The starting design is an antibody Fv that sits across a helical patch and the neighbouring loops and strands of the ribosome-associated protein YbcJ. All structures here are models, and every effect on binding is an estimate that no experiment has tested.

Target sequence: MATFSLGDHPHVDLCDLMKLEGWVESGAMAKIMISGGHVTVNGVKETRKRCKIVAGQKVEFDGESVTVTA

Starting design: VH: EVQLVQSGAEVKKPGSSVKVSCKASGGFSRLSIISWVRQAPGQGLEWMGGILLVYGITNYAQKFQGRVTITADESTSTAYMELSSLRSEDTAVYYCARYNVAPRKYEVSWGQGTLVTVSS VL: NFMLTQPHSVSESPGKTVTISCTRSSGSIDSRFVYWYQQRPGSAPTTVIYRTDKLGSGVPDRFSGSIDSSSNSASLTISGLKTEDEADYYCQSSDDEVLYSVFGGGTKLTVL

In silico complex, binder last:
């Protein structure tokens, strides 16, 4: 189970999370994938590219997943 | 294993156009990126442009802007590169290469190359 | 807009280790993936390294890719050098512009 720690931050933007996880080559590509409906948060399609992701949420893209933790 | 098969060699006159095809034997995934790269005799690799298949989004190197058009036909799993207003310096081997938006999923695959000779 | 600079040629004896550099002129090398391709005379390129440090399919683990942030460069390292490694090697990277890509000028590796 892959995890991403927020550390001291209350959240991370969805597009930034995808880049930090190495799922895409650039933030611009992350935004295209999000707005195109290729990304889910807790199993629900998310199209807002700067959606704030908080601890406990699971993000999925193209067979990859990560659970965000505090 | 994905094989990219390109159309055959072409001889063209200056001022004409060429359209090179690139067919994926196992089909293209929707998240595929097809790039076109050329190599003049004795020279290095030069990126010309690419297409993100799922949305038909294209981008071109500034050097080729206005002369190159990249398209794809999902029904035949074939991408195309058309270069217009050909000059002798366009003589090169033209390659297609397949990337994926999520690069951790697979590596880059290359076509066999297509020689385009521009001569008067 | 950026350039990737490679040495024109490098050479080394069989069994030794060679490193081919790829220096980025602007923007950070470690903010984007770097790819390395091998091209033998008369052949299409083949992938040696993708995503900066991952081996292409069938590529021996004596090939490796790395980043040096202080010199803003990537490196391809080939240990246990074999005569079959003699080829041209190209690096490639991108920037934030969608699909945009740049190749290095290429390095001819000679195995003496």
């Amino acid at each position: 189970m892959a995890t991403f720690s927020l550390g001291d931050h209350p959240h991370v933007d969805l597009c930034d999370l995808m880049k930090l996880e190495g799922w895409v080559e650039s933030g611009a590509m992350a935004k295209i994938m999000i707005s195109g409906g290729h990304v889910t948060v807790n199993g629900v399609k998310e199209t807002r590219k700067r959606c704030k992701i908080v601890a406990g949420q699971k993000v999925e893209f193209d067979g990859e997943s990560v659970t965000v933790t505090a | 294993e994905v094989q990219l098969v390109q159309s055959g060699a072409e001889v063209k006159k200056p001022g004409s156009s060429v359209k090179v095809s690139c067919k994926a034997s196992g089909g293209f995934s929707r998240l595929s990126i097809i790039s076109w790269v050329r190599q003049a005799p004795g020279q290095g690799l030069e990126w010309m442009g690419g297409i993100l298949l799922v949305y038909g989004i294209t981008n071109y190197a500034q050097k080729f802007q206005g002369r190159v058009t990249i398209t794809a036909d999902e029904s035949t799993s074939t991408a195309y590169m058309e270069l217009s207003s050909l000059r002798s310096e366009d003589t090169a081997v033209y390659y297609c290469a397949r990337y994926n938006v999520a690069p951790r999923k697979y590596e880059v695959s290359w076509g066999q190359g297509t020689l385009v000779t521009v001569s008067s | 807009n950026f350039m990737l600079t490679q040495p024109h040629s490098v050479s080394e004896s069989p069994g030794k280790t060679v490193t081919i550099s790829c220096t980025r002129s602007s923007g950070s090398i470690d903010s984007r993936f770097v790819y390395w391709y091998q091209q033998r005379p008369g052949s299409a390129p083949t992938t040696v390294i993708y995503r900066t440090d991952k081996l292409g399919s069938g590529v021996p683990d004596r090939f490796s890719g790395s980043i040096d942030s202080s010199s803003n460069s990537a490196s391809l390292t080939i240990s246990g050098l074999k005569t079959e490694d003699e080829a041209d090697y190209y690096c490639q990277s991108s920037d934030d512009e969608v699909l945009y890509s740049v190749f290095g000028g290429g390095t001819k590796l000679t195995v003496l």

Binder residues carry H: for the heavy chain or L: for the light chain, and target residues have no prefix. Numbering is sequential along each chain.

The heavy chain covers a hydrophobic surface. H:L31 lies against M33 and F61, H:L52 against M29, and H:V101 against both methionines. H:Y55 and H:I57 join L:V98 around I32, with the tyrosine also hydrogen bonding to H38 and the G36 backbone. In CDR-H3, H:R104 forms a salt bridge with E64, and H:K105 with D62. On the light-chain side, L:F33 covers G22 and E25, L:Y35 hydrogen bonds to E25 and L:R51 to the G22 backbone, and L:R32 lies near the like charge of K19.

## Mutant 1

H:R104N is predicted to be tolerated, with no clear gain. The arginine's packing and salt bridge at E64 give way to a hydrogen bond from asparagine, and H:V101 gains contact with F61. A neutral donor appears to serve E64 about as well as a charged one. The starting sequence remains the working design.

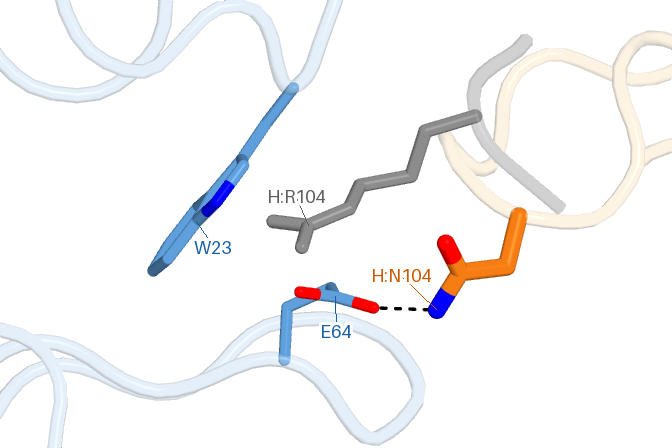
H:R104N beside W23 and E64, with the old side chain in gray, the new in orange and target residues in blue. In every panel, a dashed line is a polar contact in that particular model; a bond that most other predictions lack is treated as absent in the text.

## Mutant 2

With L:R32L and L:F33N, computed binding goes down sharply. Leucine removes the positive charge near K19 but finds no lasting contact, while asparagine touches E25 and leaves G22 uncovered. H:V101 also loses M33, despite gains elsewhere in the heavy chain. Losing an aromatic ring over glycine is a plausible cost, though the two replacements cannot be separated. Neither is kept.

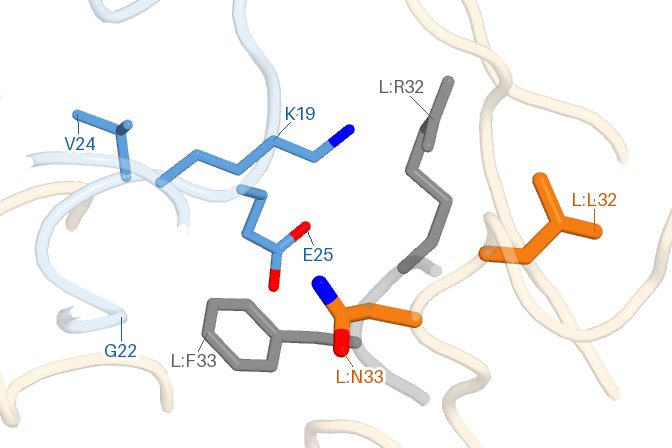
L:F33N and L:R32L near K19, G22, V24 and E25.

## Mutant 3

The combination of H:I33L, H:A102Y, H:P103I and L:R32D scores below the working design and is dropped. L:D32 complements its surroundings, forming a salt bridge with K19 and a hydrogen bond to the G27 backbone. The new heavy-chain side chains make little or no contact, however, and the pose shifts: H:I57 leaves I32, H:V101 leaves M33, and H:R104 no longer packs against E64. The lost packing may outweigh the new charge pair.

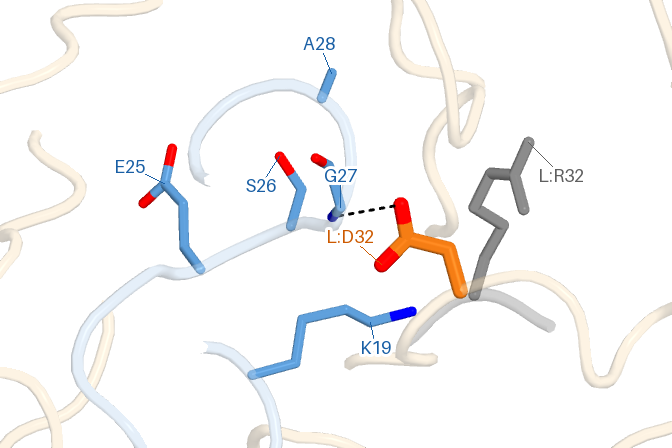
L:R32D near K19, S26 and G27, with the old binder laid onto the new pose.

## Mutant 4

H:I57L leaves computed binding essentially unchanged. Isoleucine rests against I32, whereas its isomer only grazes it. Close packing from this position seems dispensable, perhaps because H:Y55 and L:V98 also cover I32. The isoleucine stays.

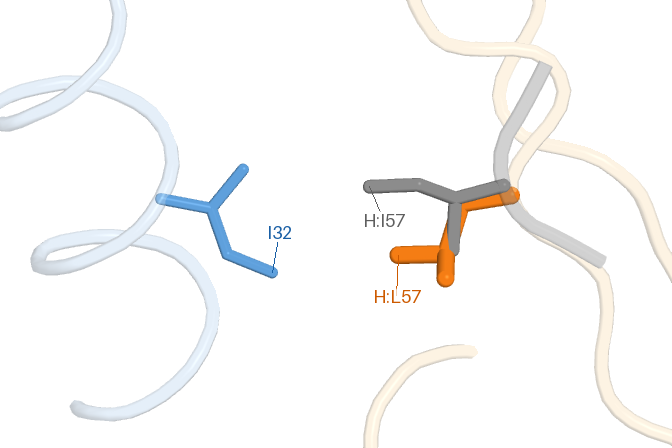
H:I57L next to I32.

## Mutant 5

H:A102N is predicted to be advantageous. Alanine at this CDR-H3 position scarcely reaches W23, F61 and D62. Asparagine lies against W23 and hydrogen bonds to D62 and E64, so its amide probably supplies the donor that these neighbouring carboxylates can use. The surrounding loop also engages more closely, H:P103 with V24 and E25 and H:R104 with W23, although L:F33 loses E25. The replacement enters the working design.

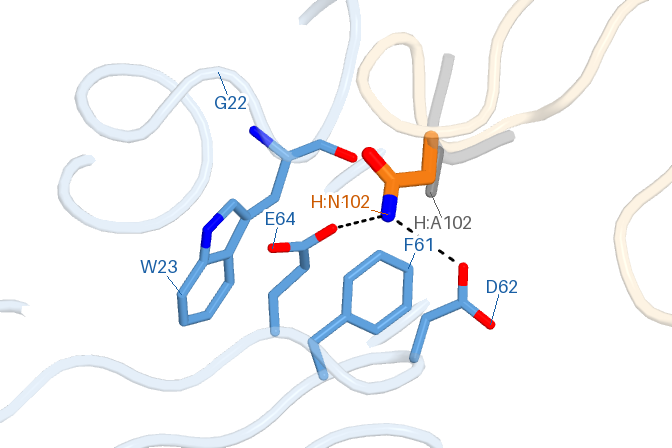
H:A102N among W23, F61, D62 and E64.

## Mutant 6

Together, H:L31D, H:I33V, L:S31L and L:Y35F are predicted to be severely damaging and are discarded. The model finds no reliable placement, so only the former contacts offer clues. H:L31 lies against M33, F61 and D62, where aspartate would face nonpolar side chains and a like charge. Phenylalanine lacks the hydroxyl with which L:Y35 bonds to E25. These are likelier causes than the other two replacements, whose positions make only marginal contact.

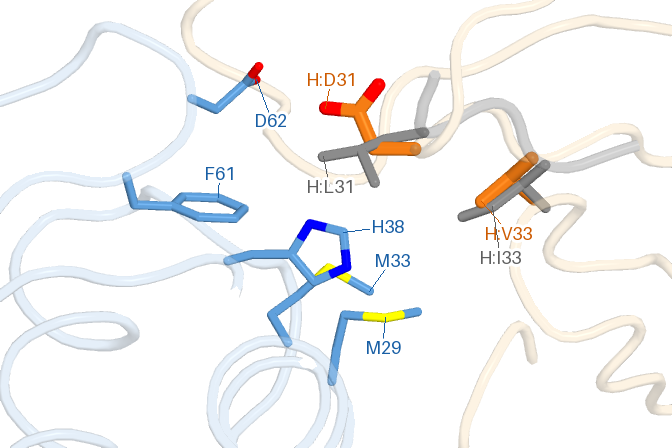
H:L31D and H:I33V with M29, M33, H38, F61 and D62.

## Mutant 7

Computed binding goes down with H:R30K, H:V101S, L:F33Y and L:S94N. H:S101 keeps contact with M29 but loses M33, and a small polar side chain is probably a poor substitute for valine between methionines. L:Y33 and L:N94 both gain hydrogen bonds to E25, but L:Y35 loses its own. The bonds from H:N102 to E64 and from H:Y55 to G36 also disappear. No single cause is isolated, and the working design stands.

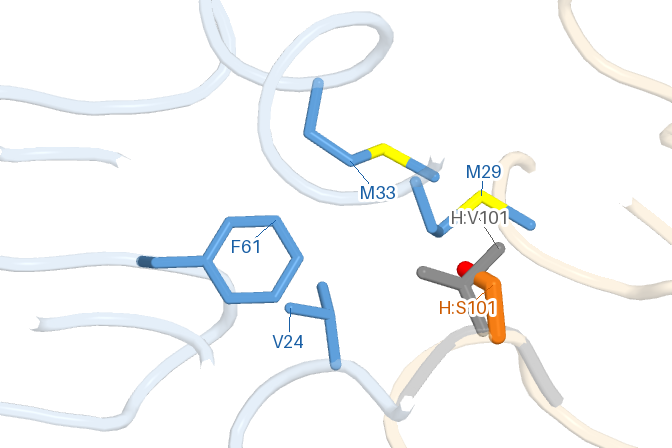
H:V101S with V24, M29, M33 and F61.

## Mutant 8

A mutant carrying H:K105Y, L:R32D, L:Y35N and L:S94R scores below the working design. New salt bridges join L:D32 to K19 and L:R94 to E25. In exchange, H:Y105 gives up lysine's salt bridge and backbone hydrogen bond at D62, the short L:N35 fails to reach E25, and H:R104 loses contact with E21 and W23. The new charge pairs apparently do not repay these losses, and the set is not retained.

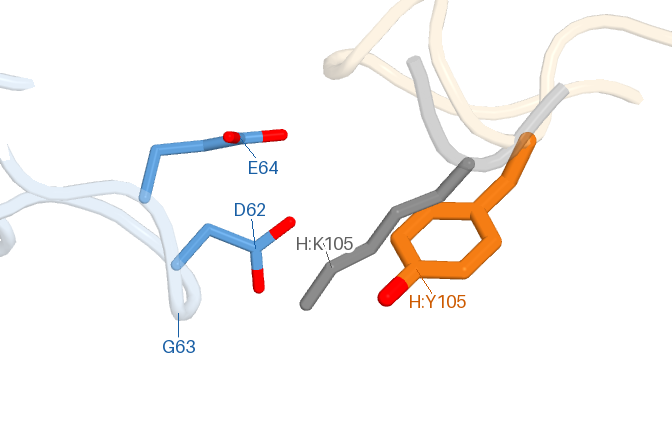
H:K105Y beside D62, G63 and E64.

## Mutant 9

With H:V54I and L:D95T, computed binding goes up, and both are carried forward. The contacts do not explain the gain. H:I54 just brushes H38, and L:T95 touches S26 as lightly as the aspartate does. Hydrogen bonds from H:Y55 to the G36 backbone and from L:D96 to the G27 backbone are even lost.

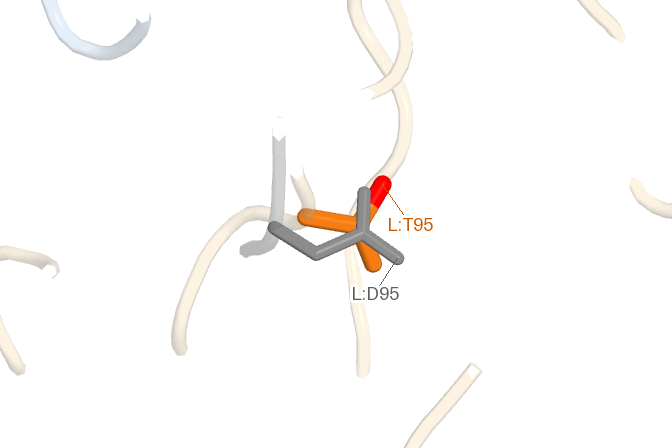
L:D95T, with no target residue close enough to be drawn.

## Mutant 10

The set H:R104Y, L:R32N, L:S94F and L:D96E scores above the working design and replaces it. H:Y104 forfeits the salt bridge with E64, but keeps a hydrogen bond to the E21 backbone and spreads its ring over G22, W23 and E64. L:N32 removes the like charge near K19 and bonds to the E25 backbone, while L:F94 rests against E25.

Glutamate is one methylene longer than aspartate, and L:E96 now reaches K19 for a salt bridge, lies against S26 and bonds to the G27 backbone. H:R30 also gains a hydrogen bond to H38. Better charge matching around K19 is a plausible contribution, but the credit belongs to the group.

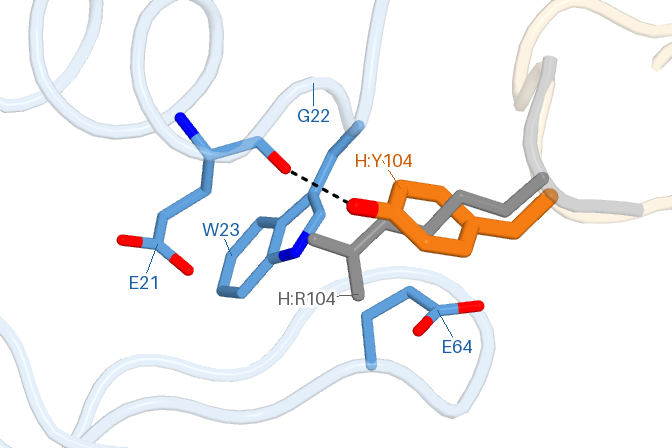
H:R104Y with E21, G22, W23 and E64.

## Mutant 11

H:R30K, H:Y104R, H:K105R and L:F94S jointly score level with the working design, which stays as it is. H:R104 recovers its salt bridge with E64, H:R105 holds D62 much as lysine does, and L:S94 hydrogen bonds to E25. H:K30 loses the bond to H38, and L:N32 its bond to the E25 backbone.

Two replacements from mutant 10 are thus reversed without net cost. This points toward L:R32N or L:D96E as the source of that gain, although compensation within the present set is possible.

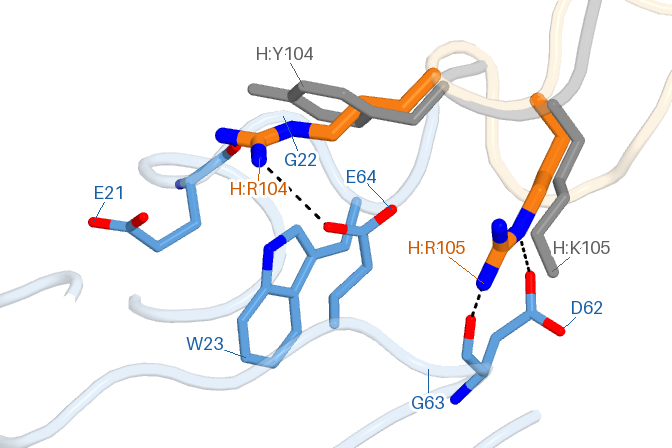
H:Y104R and H:K105R near E21, W23, D62 and E64.

## Mutant 12

The reversion H:N102A is predicted to be damaging, so asparagine stays. Alanine cannot hydrogen bond to D62 or E64 and makes only glancing contact. Its neighbours change too: H:P103 loses W23, H:L31 loses D62, and H:Y104 exchanges its backbone partner E21 for F61. Single replacements in both directions now support the value of the amide.

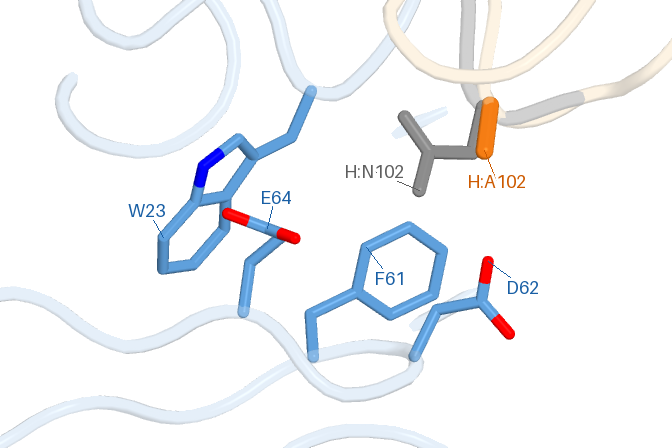
H:N102A among W23, F61, D62 and E64.

## Mutant 13

Computed binding holds steady with H:L52I, which is not adopted. Both isomers lie against M29, and H:N102 picks up contact with F61. The flexible methionine seems to accommodate either branching pattern.

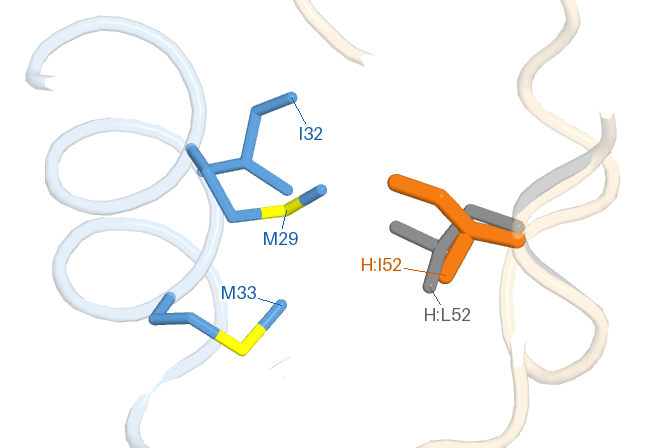
H:L52I beside M29, I32 and M33.

## Mutant 14

The combination of H:V101Y, H:P103Q, H:Y104R and L:E96I scores far below the working design and is set aside. No dependable pose emerges, so any explanation rests on the old contacts. Tyrosine may be too bulky for the valine's place at M29 and M33. Glutamine removes a rigid proline that lies along W23, V24 and E25, and isoleucine cannot pair with K19. H:Y104R is the least likely cause, since it is tolerated in mutant 11.

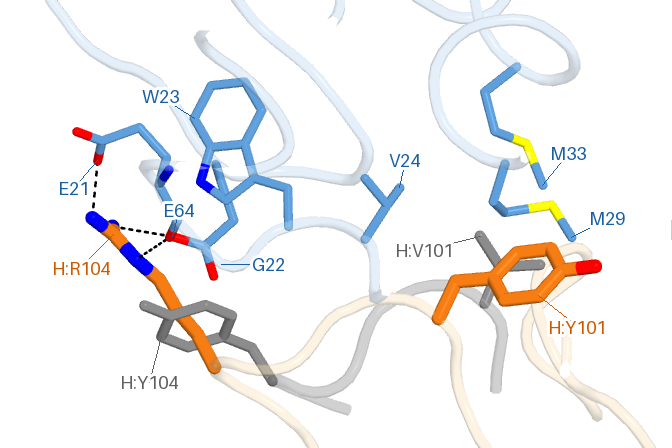
H:Y104R and H:V101Y with W23, M29, M33 and E64.

## Mutant 15

H:K105R with L:F94A is predicted to be tolerated, without an advantage that would change the working design. Arginine preserves the salt bridge and backbone hydrogen bond at D62, suggesting that either basic residue serves. Alanine still touches E25, so the ring of L:F94 appears unnecessary.

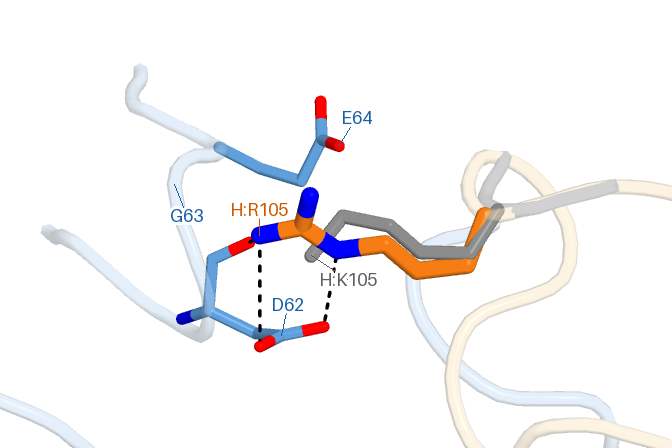
H:K105R beside D62, G63 and E64.

## Mutant 16

L:K54E and L:G56P make no appreciable difference to computed binding. Neither CDR-L2 position keeps a stable contact with the target before or after, which probably explains why a charge reversal and a backbone constraint matter so little. Neither is carried forward.

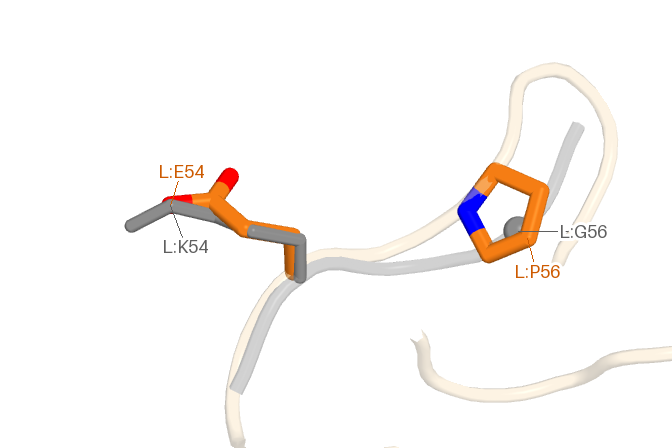
L:K54E and L:G56P, with no target residue close enough to be drawn.

## The resulting design

The best design is mutant 10, whose predicted binding is far above that of the start and whose interface is modelled with confidence. It carries H:V54I, H:A102N, H:R104Y, L:R32N, L:S94F, L:D95T and L:D96E.

Final design: VH: EVQLVQSGAEVKKPGSSVKVSCKASGGFSRLSIISWVRQAPGQGLEWMGGILLIYGITNYAQKFQGRVTITADESTSTAYMELSSLRSEDTAVYYCARYNVNPYKYEVSWGQGTLVTVSS VL: NFMLTQPHSVSESPGKTVTISCTRSSGSIDSNFVYWYQQRPGSAPTTVIYRTDKLGSGVPDRFSGSIDSSSNSASLTISGLKTEDEADYYCQSFTEEVLYSVFGGGTKLTVL

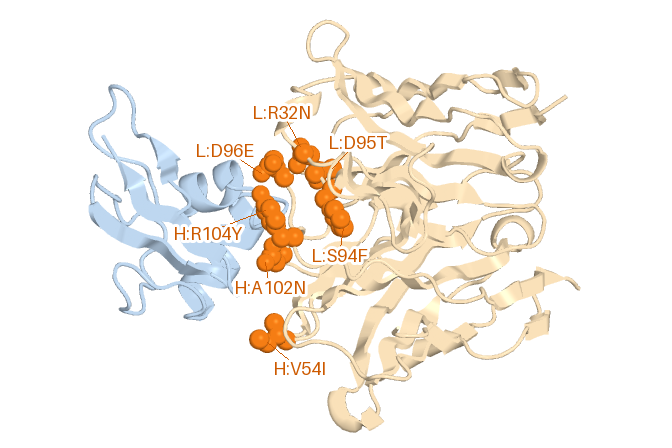
The whole final complex, with the target in pale blue, the binder in pale orange and side chains that differ from the start as orange spheres.

## What the predictions favor

The predictions favor nonpolar cover for M29, I32, M33 and F61, supplied by H:L31, H:L52, H:Y55, H:I57, H:V101 and L:V98. Leucine and isoleucine are interchangeable at H:52 and H:57. Beside this patch, the acidic D62 and E64 call for hydrogen-bond donors. Asparagine at H:102 is the best-supported single choice, accompanied by lysine or arginine at H:105. H:104 is more permissive, accepting arginine, asparagine or tyrosine in the backgrounds tried.

Along the stretch from K19 to G27, the favored arrangement has proline at H:103, an aromatic ring at L:33, tyrosine at L:35 for E25, and neutral asparagine at L:32 with glutamate at L:96 near K19. These preferences rest on grouped replacements. L:94 accepts serine, alanine or phenylalanine.

With the same caution about groups, the predictions argue against an acid at H:31, a polar or bulky residue at H:101, and short polar substitutes for the rings at L:33 and L:35. They also disfavor adding salt bridges at the expense of the hydrophobic packing or the established bonds to D62 and E25.